Engineer: The target is a DUF2283 domain-containing protein from an unclassified Deinococcus, possibly just one domain of it. The binder is an antibody Fv, with its heavy chain (HC) and light chain (LC) each numbered sequentially.

Target: MEIRIDEQANAAYIRLASGKVHETRTVGEFHVDYARSGKVLGIEILGLRQYLEKHGSIKIPPRLLQQANAA

Starting binder: VH: QVQLVESGGGVVQPGRSLRLSCAASGFYFLLYSLHWVRQAPGKGLEWVAVMSSNGDSADYVDSVKGRFTISRDNSKNTLYLQMNRLRAEDTAVYYCARALSFILEVGGKTKTYGMDVWGQGTTVTVSS VL: DIQMTQSPSSLSASVGDRVTITCRASQGISNNLGWYQQKPGKAPKRLIYAASKLDSGVPSRFSGSGSGTEFTLTISSVQPEDFVTYYCLQYYSSRLTFGGGTKVEIK

Structure prediction before any mutation:
Amino acid sequence: MEIRIDEQANAAYIRLASGKVHETRTVGEFHVDYARSGKVLGIEILGLRQYLEKHGSIKIPPRLLQQANAA
Amino acid sequence: QVQLVESGGGVVQPGRSLRLSCAASGFYFLLYSLHWVRQAPGKGLEWVAVMSSNGDSADYVDSVKGRFTISRDNSKNTLYLQMNRLRAEDTAVYYCARALSFILEVGGKTKTYGMDVWGQGTTVTVSS
Amino acid sequence: DIQMTQSPSSLSASVGDRVTITCRASQGISNNLGWYQQKPGKAPKRLIYAASKLDSGVPSRFSGSGSGTEFTLTISSVQPEDFVTYYCLQYYSSRLTFGGGTKVEIK
């Protein structure tokens, strides 16, 4: 698991698995990158400051972690 | 510019109290856990305490547990260390440091990358 | 708590020498290890994180290796400014611990 912060874009990216991105979907407050298999590859938070003011920390939903580990 | 500035050090008698402050600027305070690290004269580094990024949890080195309280005020971008019942062995330079940190929702586990930015330190001397 | 045994406590080297410093953890910590440099009268500065990743702005002569319980900091060709003190730090647990430090001295 790796995290990148882009302060200029007010965004964070959390890489959960390697692979080629097939599509990106909005899941709650996240933009989630999926492989063709449906495996979760990464999570992007847009509006990072606003997210942190609301939640206090970055909280990854369990189901997205499970989908990053799926075969 | 990322900056941490400690203050509140001084010379005090054993048994007295001091409150240290660490003012943070130039970064998203809520992404970071914050730490106090101390260094006695001529000695190595000793980690003292951590406060989680959201302010919900803390941990301490055993020698200060029950005497020191770490806290943070996210509205002021400031970390504190309340030091009660000070002892001669608490004499040190006290550093504030940040560590990129986040909480995984499952199990509440914290992922950190170690301390990357440090303040200049503030000196605490405990002597009779 | 996780104990970090750093060795040697001091060493002497000449400019251009290869310097190796080791840290041993009392239990497995995966790659949750950092290396820090401290000049006299200054706050520590991070050199290496995740056991082997070079921090921004750190000269390429510094490298880190290891995983689990044994870790090494290497300076491939020591420069005059490198004759200072180095510490390892484990951040596997919420209770962080430093190694005892290694003072690198000019021969």

What is the site like?

Analyst: It spans strand residues E2 to I5, N10 and I14; helix residues E7, L48, R49, L52, P62 and L65; and loop residues M1 and G56 to P61. All structures and binding effects here are computed, not measured. Each mutant is compared with the parent, the best design so far.

Engineer: True or false: HC Y113M is predicted to bind less well than the starting design.

Analyst: True. Methionine replaces an aromatic ring in CDR-H3 with a flexible chain. Neither design docks convincingly, so contacts cannot explain the drop.

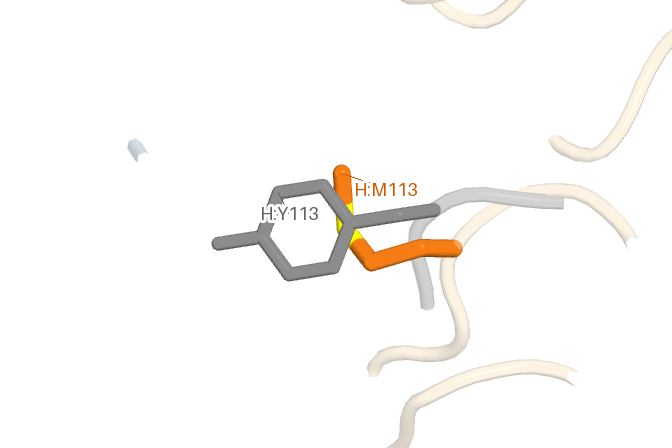
HC Y113M, with the old binder laid onto the new pose and no target residue near enough to draw; close-ups show old side chains in gray, new ones in orange and target residues in blue. These views use one predicted model apiece and draw its polar contacts as dashes; the text goes by what most predictions agree on, which may be fewer bonds.

Engineer: Tighter or looser binding after HC L100P?

Analyst: Looser, the predictions say. Proline restricts the backbone near the start of CDR-H3, but the placement stays uncertain and the cause is unclear.

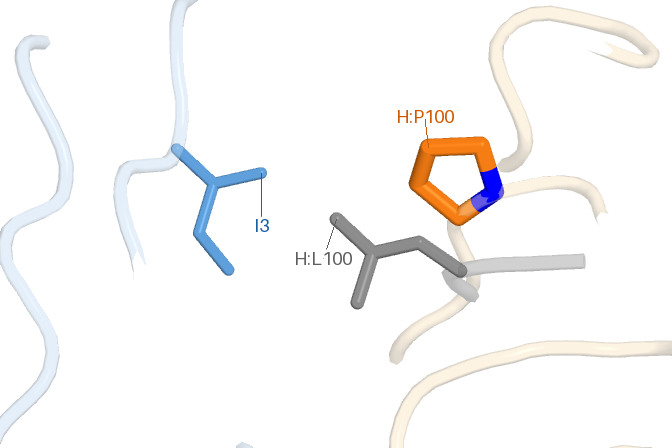
HC L100P with target I3.

Engineer: Is complex formation favoured or disfavoured by HC L104P?

Analyst: It is predicted to be disfavoured. This trades a hydrophobic side chain in mid CDR-H3 for a rigid ring, again with no reliable interface to interpret. The starting design remains the parent.

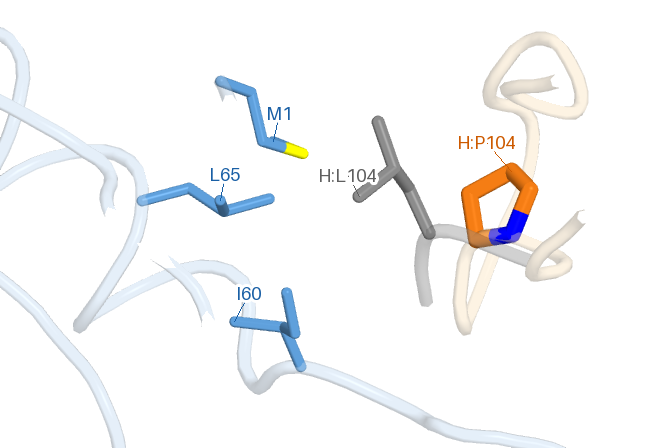
HC L104P with target M1, I60 and L65.

Engineer: How would you classify the effect of HC L31A/N54D/L100P on binding?

Analyst: Greatly increased, in the model, and a well-defined complex appears. HC A31 in CDR-H1 packs against target I5, and HC P100 against target I3, compact nonpolar groups meeting a hydrophobic strand. HC D54 in CDR-H2 only grazes target G56 and S57. Since HC L100P alone does worse, its effect apparently depends on its company, and no single mutation can take the credit. This mutant becomes the parent.

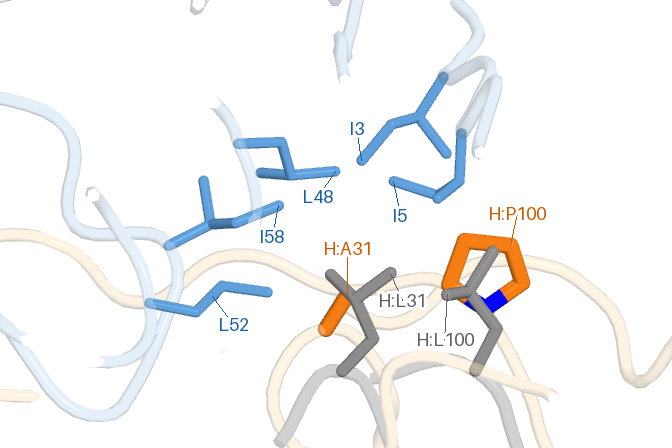
HC L31A/L100P with target I3, I5, L48, L52 and I58.

Engineer: Better, worse or a tie for HC L30V/P100Q with LC Y49N?

Analyst: Predicted to be far worse, with no dependable docking. In the parent, HC L30 rests on target L52 and G56, HC P100 on target I3, and framework residue LC Y49 brushes target E2 and R4. Shortening the leucine or putting a polar amide against isoleucine could each cost packing, but their effects cannot be separated.

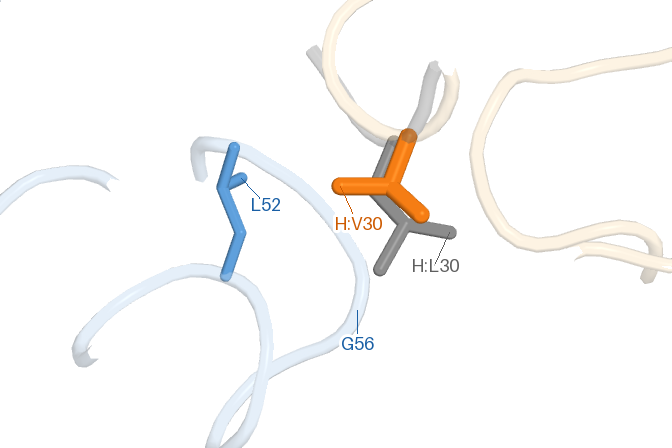
HC L30V with target L52 and G56.

Engineer: True or false: HC S101L lowers predicted binding.

Analyst: True, sharply, and the pose becomes uncertain. The parent's serine, in CDR-H3, makes only slight contact with target I3 and I58. Leucine might seem to suit those hydrophobic neighbours, so I infer that there is too little room for it or that it disturbs the loop's shape.

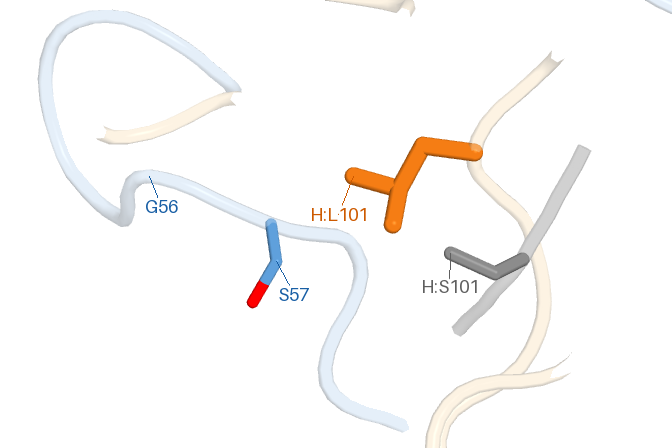
HC S101L with target G56 and S57.

Engineer: Tighter or looser with HC G26N/I103N and LC Y49W?

Analyst: Neither, really, by prediction. HC N26 in CDR-H1 skims target E7, as glycine does. HC N103 in CDR-H3 keeps the isoleucine's backbone-to-backbone hydrogen bonds with target I58 and I60 and adds a hydrogen bond to target S57. LC W49 packs more fully against target E2 and R4, but LC K53 now sits near the like charge of R4. Gains and costs may cancel. The parent stays.

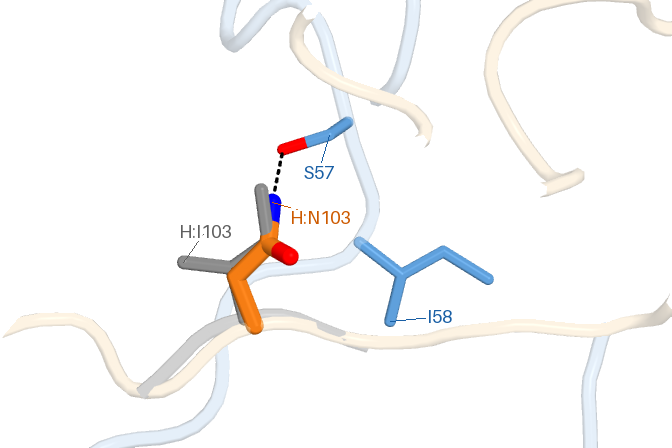
HC I103N with target S57 and I58.

Engineer: Does HC Y28N/S53K/Y113G favour or disfavour the complex?

Analyst: It strongly disfavours it in the prediction, leaving no clear pose. The parent's HC Y28, in CDR-H1, lies against target E7, L48, R49 and L52, hydrogen-bonding to N10 and, through a backbone contact, to E7. HC S53 in CDR-H2 just reaches target G56 and S57, where lysine adds length and charge. HC Y113 packs against target E2 and I3. Which change does the damage is unresolved.

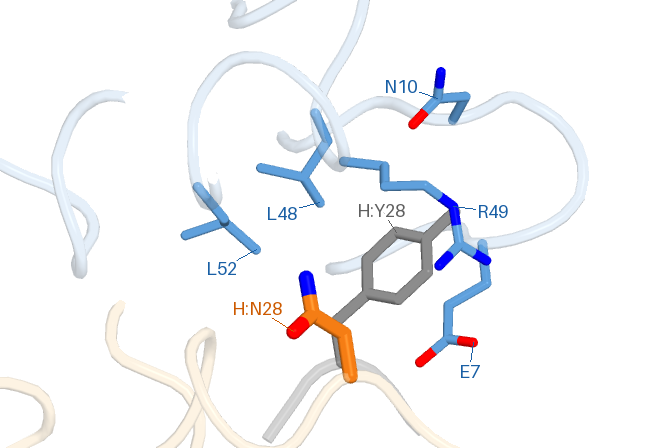
HC Y28N, laid onto the parent's pose, with target E7, N10, L48, R49 and L52.

Engineer: Is binding increased, decreased or unchanged by HC Y32F/D54T with LC Y49F?

Analyst: Computed binding is greatly decreased, and the docking is unreliable. In the parent, HC Y32 in CDR-H1 packs against target I5, while HC D54 lightly meets target G56 and S57, and LC Y49 target E2 and R4. Both tyrosines lose just a hydroxyl and the aspartate loses its charge. Those contacts don't explain so large a fall.

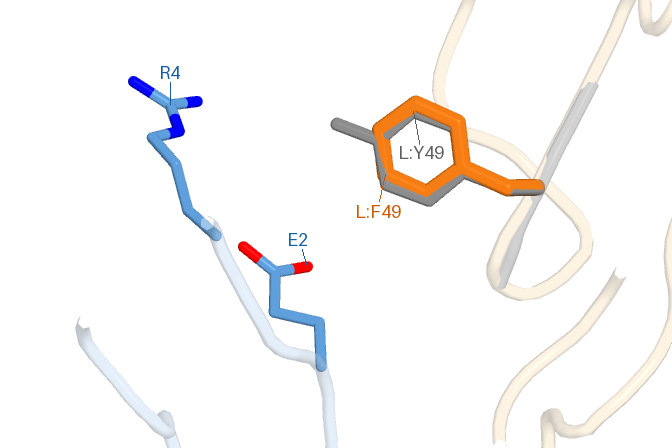
LC Y49F, laid onto the parent's pose, with target E2 and R4.

Engineer: What tag does HC P100E get: better, worse or tie?

Analyst: Much worse, as modelled, without a settled pose. Proline's nonpolar ring sits against target I3. Glutamate brings a charge to that hydrophobic spot and frees the backbone, and either could be responsible.

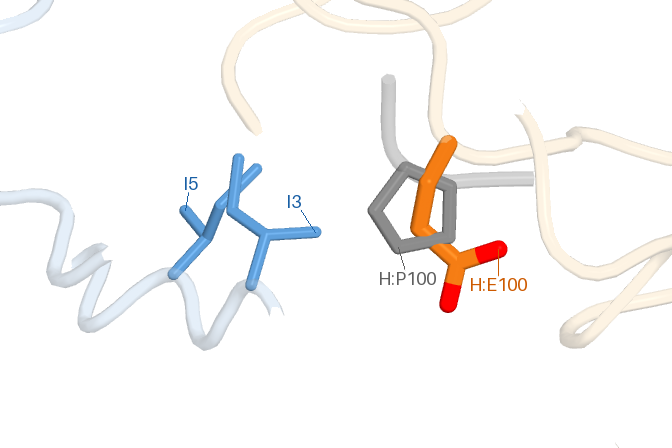
HC P100E with target I3 and I5.

Engineer: True or false: HC Y28D/F102W/I103L is expected to bind less well than the parent.

Analyst: True, by a wide margin, and no trustworthy complex emerges. The parent's HC F102, in CDR-H3, nestles among target I14, I58, I60 and L65, a hydrophobic cluster that tryptophan may overfill. Leucine could in principle keep the backbone bonds from HC I103 to target I58 and I60. Aspartate at HC 28 puts a negative charge near target E7. No one suspect is isolated.

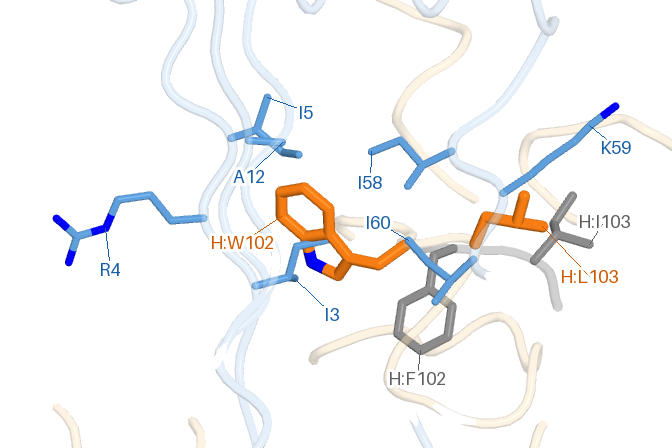
HC F102W/I103L, laid onto the parent's pose, with target I3, I5, I58 and I60 among the residues drawn.

Engineer: Does HC P100M tighten or loosen binding?

Analyst: It is predicted to loosen it greatly, and the placement becomes doubtful. Methionine is hydrophobic, yet it fails to replace proline against target I3, just as glutamate does. That suggests the position needs proline's compact shape or backbone restraint.

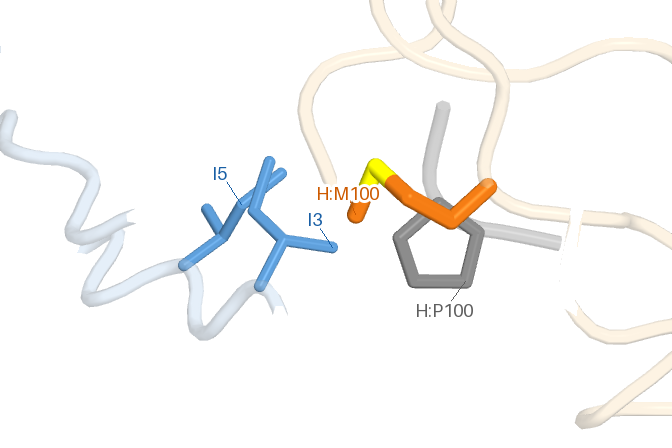
HC P100M with target I3 and I5.

Engineer: Is complex formation favoured or disfavoured by HC Y28S?

Analyst: Neither; the prediction is about the same. Serine gives up the tyrosine's packing against target E7, L48, R49 and L52 and its hydrogen bond to N10. It keeps the backbone bond with target E7 and adds another hydrogen bond to that residue, while HC A31 gains contact with target I58. These may compensate, so the ring seems dispensable. The parent is retained.

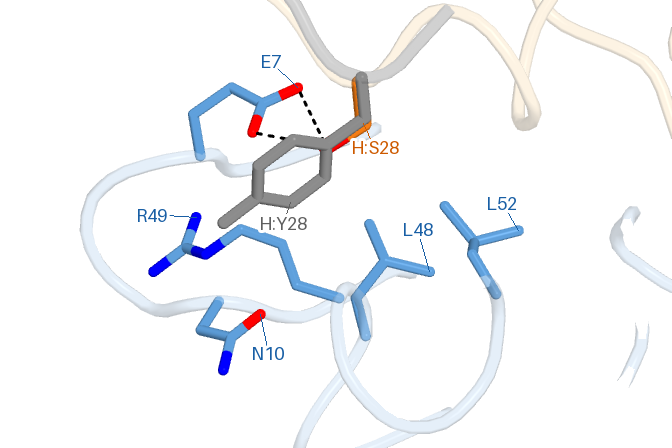
HC Y28S with target E7, N10, L48, R49 and L52.

Engineer: How do you classify binding with HC D54Y?

Analyst: Greatly decreased, according to the model, which no longer places the binder with confidence. Aspartate makes only glancing contact with target G56 and S57. A bulky ring may crowd that loop, or the lost charge may matter; the contacts don't settle it.

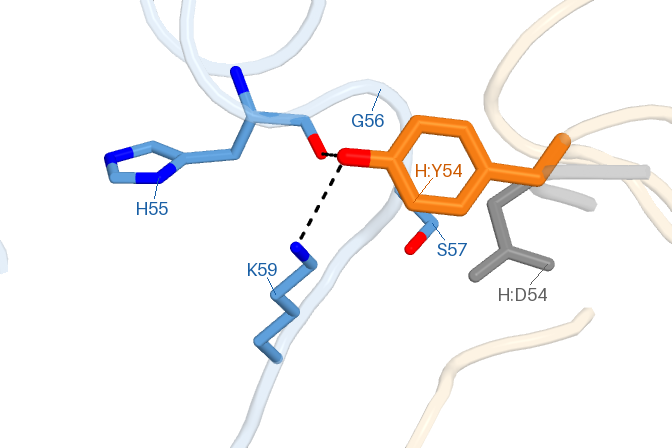
HC D54Y with target H55, G56, S57 and K59.

Engineer: Better, worse or a tie for HC L30N/D54T/Y113L?

Analyst: Far worse in the prediction, with the docking unresolved. Polar asparagine replaces the leucine lying against target L52 and G56, threonine replaces the aspartate beside target G56 and S57, and leucine replaces the ring against target E2 and I3. Both mutants carrying HC D54T fare badly, but neither tests it alone.

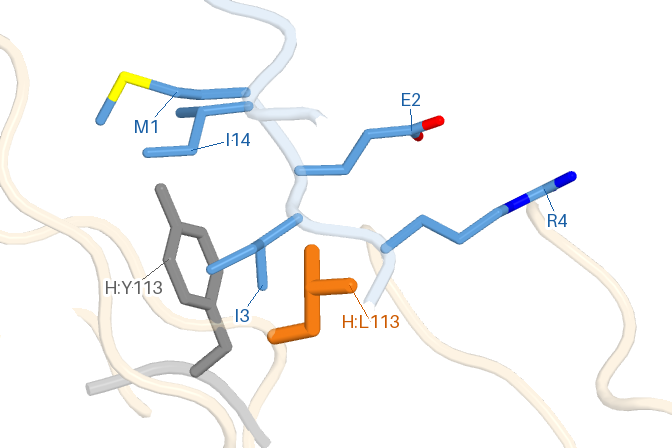
HC Y113L, laid onto the parent's pose, with target M1, E2, I3, R4 and I14.

Engineer: True or false: HC F27H/Y32N/E105G reduces predicted binding.

Analyst: True, and heavily, with no convincing pose left. In the parent, HC F27 in CDR-H1 is only just in reach of target E7, and HC Y32 covers target I5. HC E105 in CDR-H3 pairs backbones with target I60 and leans on P61. Losing the aromatic cover could hurt, as could glycine's flexibility in the paired segment, but the blame cannot be divided.

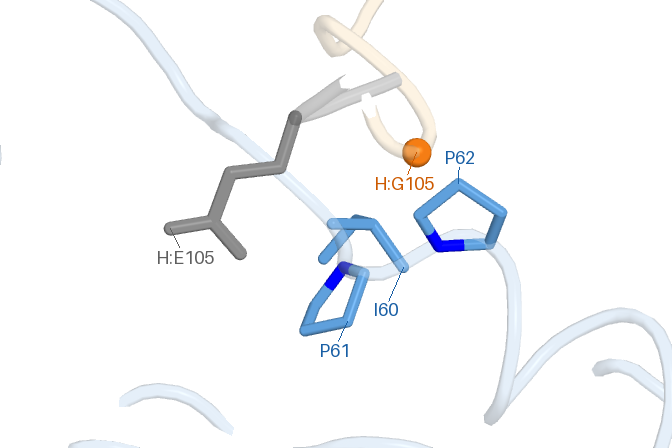
HC E105G, laid onto the parent's pose, with target I60, P61 and P62.

Engineer: Tighter or looser after HC Y113G alone?

Analyst: Tighter, by prediction. The tyrosine's packing against target E2 and I3 goes, and glycine only brushes I3. However, HC F102 gains contact with target M1 and I3, and HC E105 with target K59. Removing the side chain may let CDR-H3 settle more closely, which methionine, tried in the starting design, might not allow. It also suggests that the HC Y28N/S53K/Y113G loss stems from the other mutations or the combination. This mutant becomes the parent.

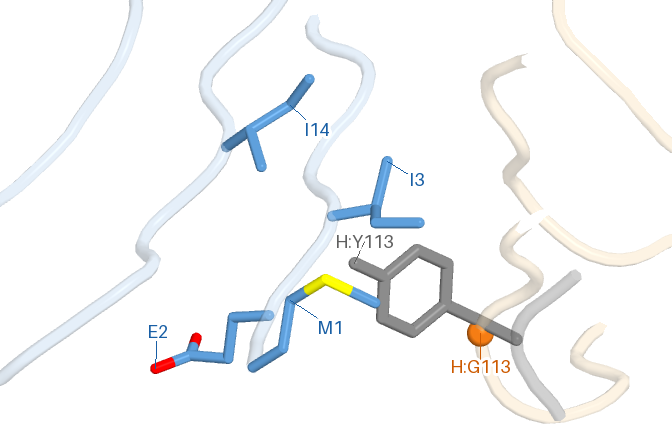
HC Y113G with target M1, E2, I3 and I14.

Engineer: Which design is best overall?

Analyst: That one, carrying HC L31A/N54D/L100P/Y113G. It has a confidently modelled interface and is predicted to bind far better than the start.

Its sequence: VH: QVQLVESGGGVVQPGRSLRLSCAASGFYFLAYSLHWVRQAPGKGLEWVAVMSSDGDSADYVDSVKGRFTISRDNSKNTLYLQMNRLRAEDTAVYYCARAPSFILEVGGKTKTGGMDVWGQGTTVTVSS VL: DIQMTQSPSSLSASVGDRVTITCRASQGISNNLGWYQQKPGKAPKRLIYAASKLDSGVPSRFSGSGSGTEFTLTISSVQPEDFVTYYCLQYYSSRLTFGGGTKVEIK

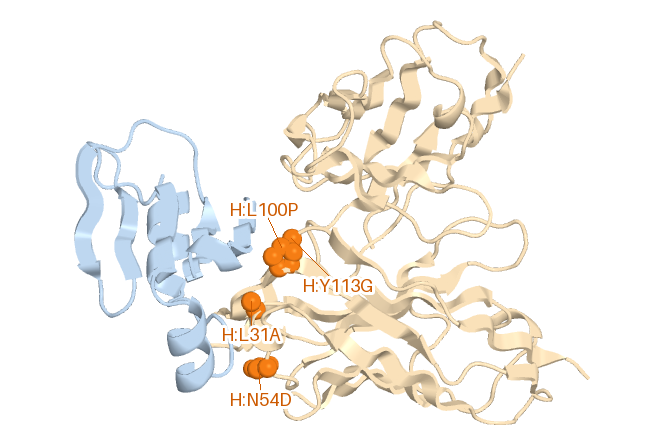
The whole final complex, with the target pale blue, the binder pale orange and side chains that differ from the start as orange spheres.

Engineer: What does this target want from a binder?

Analyst: The predictions favour hydrophobic packing and backbone pairing, led by CDR-H3. HC F102 sits among target M1, I3, I14, I58, I60 and L65, and HC L104 and V106 add nonpolar contact around target P62. HC I103 and E105 pair backbones with the target's I58 to I60 stretch, where asparagine at HC 103 also appears tolerable.

In CDR-H1, the favoured design sets HC L30 against target L52, and small HC A31 and aromatic HC Y32 against target I5, though none is tested alone. HC 28 accepts tyrosine or serine, both keeping the backbone bond with target E7. At the edge, LC Y49 packs against target E2, LC K53 forms a salt bridge with it, and LC N31 hydrogen-bonds to the backbone of target M1.

Within this arrangement, the predictions favour proline at HC 100, small serine at HC 101, aspartate at HC 54 and glycine at HC 113. They argue against long, flexible side chains at HC 100 and added bulk at HC 101 or HC 54, even where the existing contact looks slight.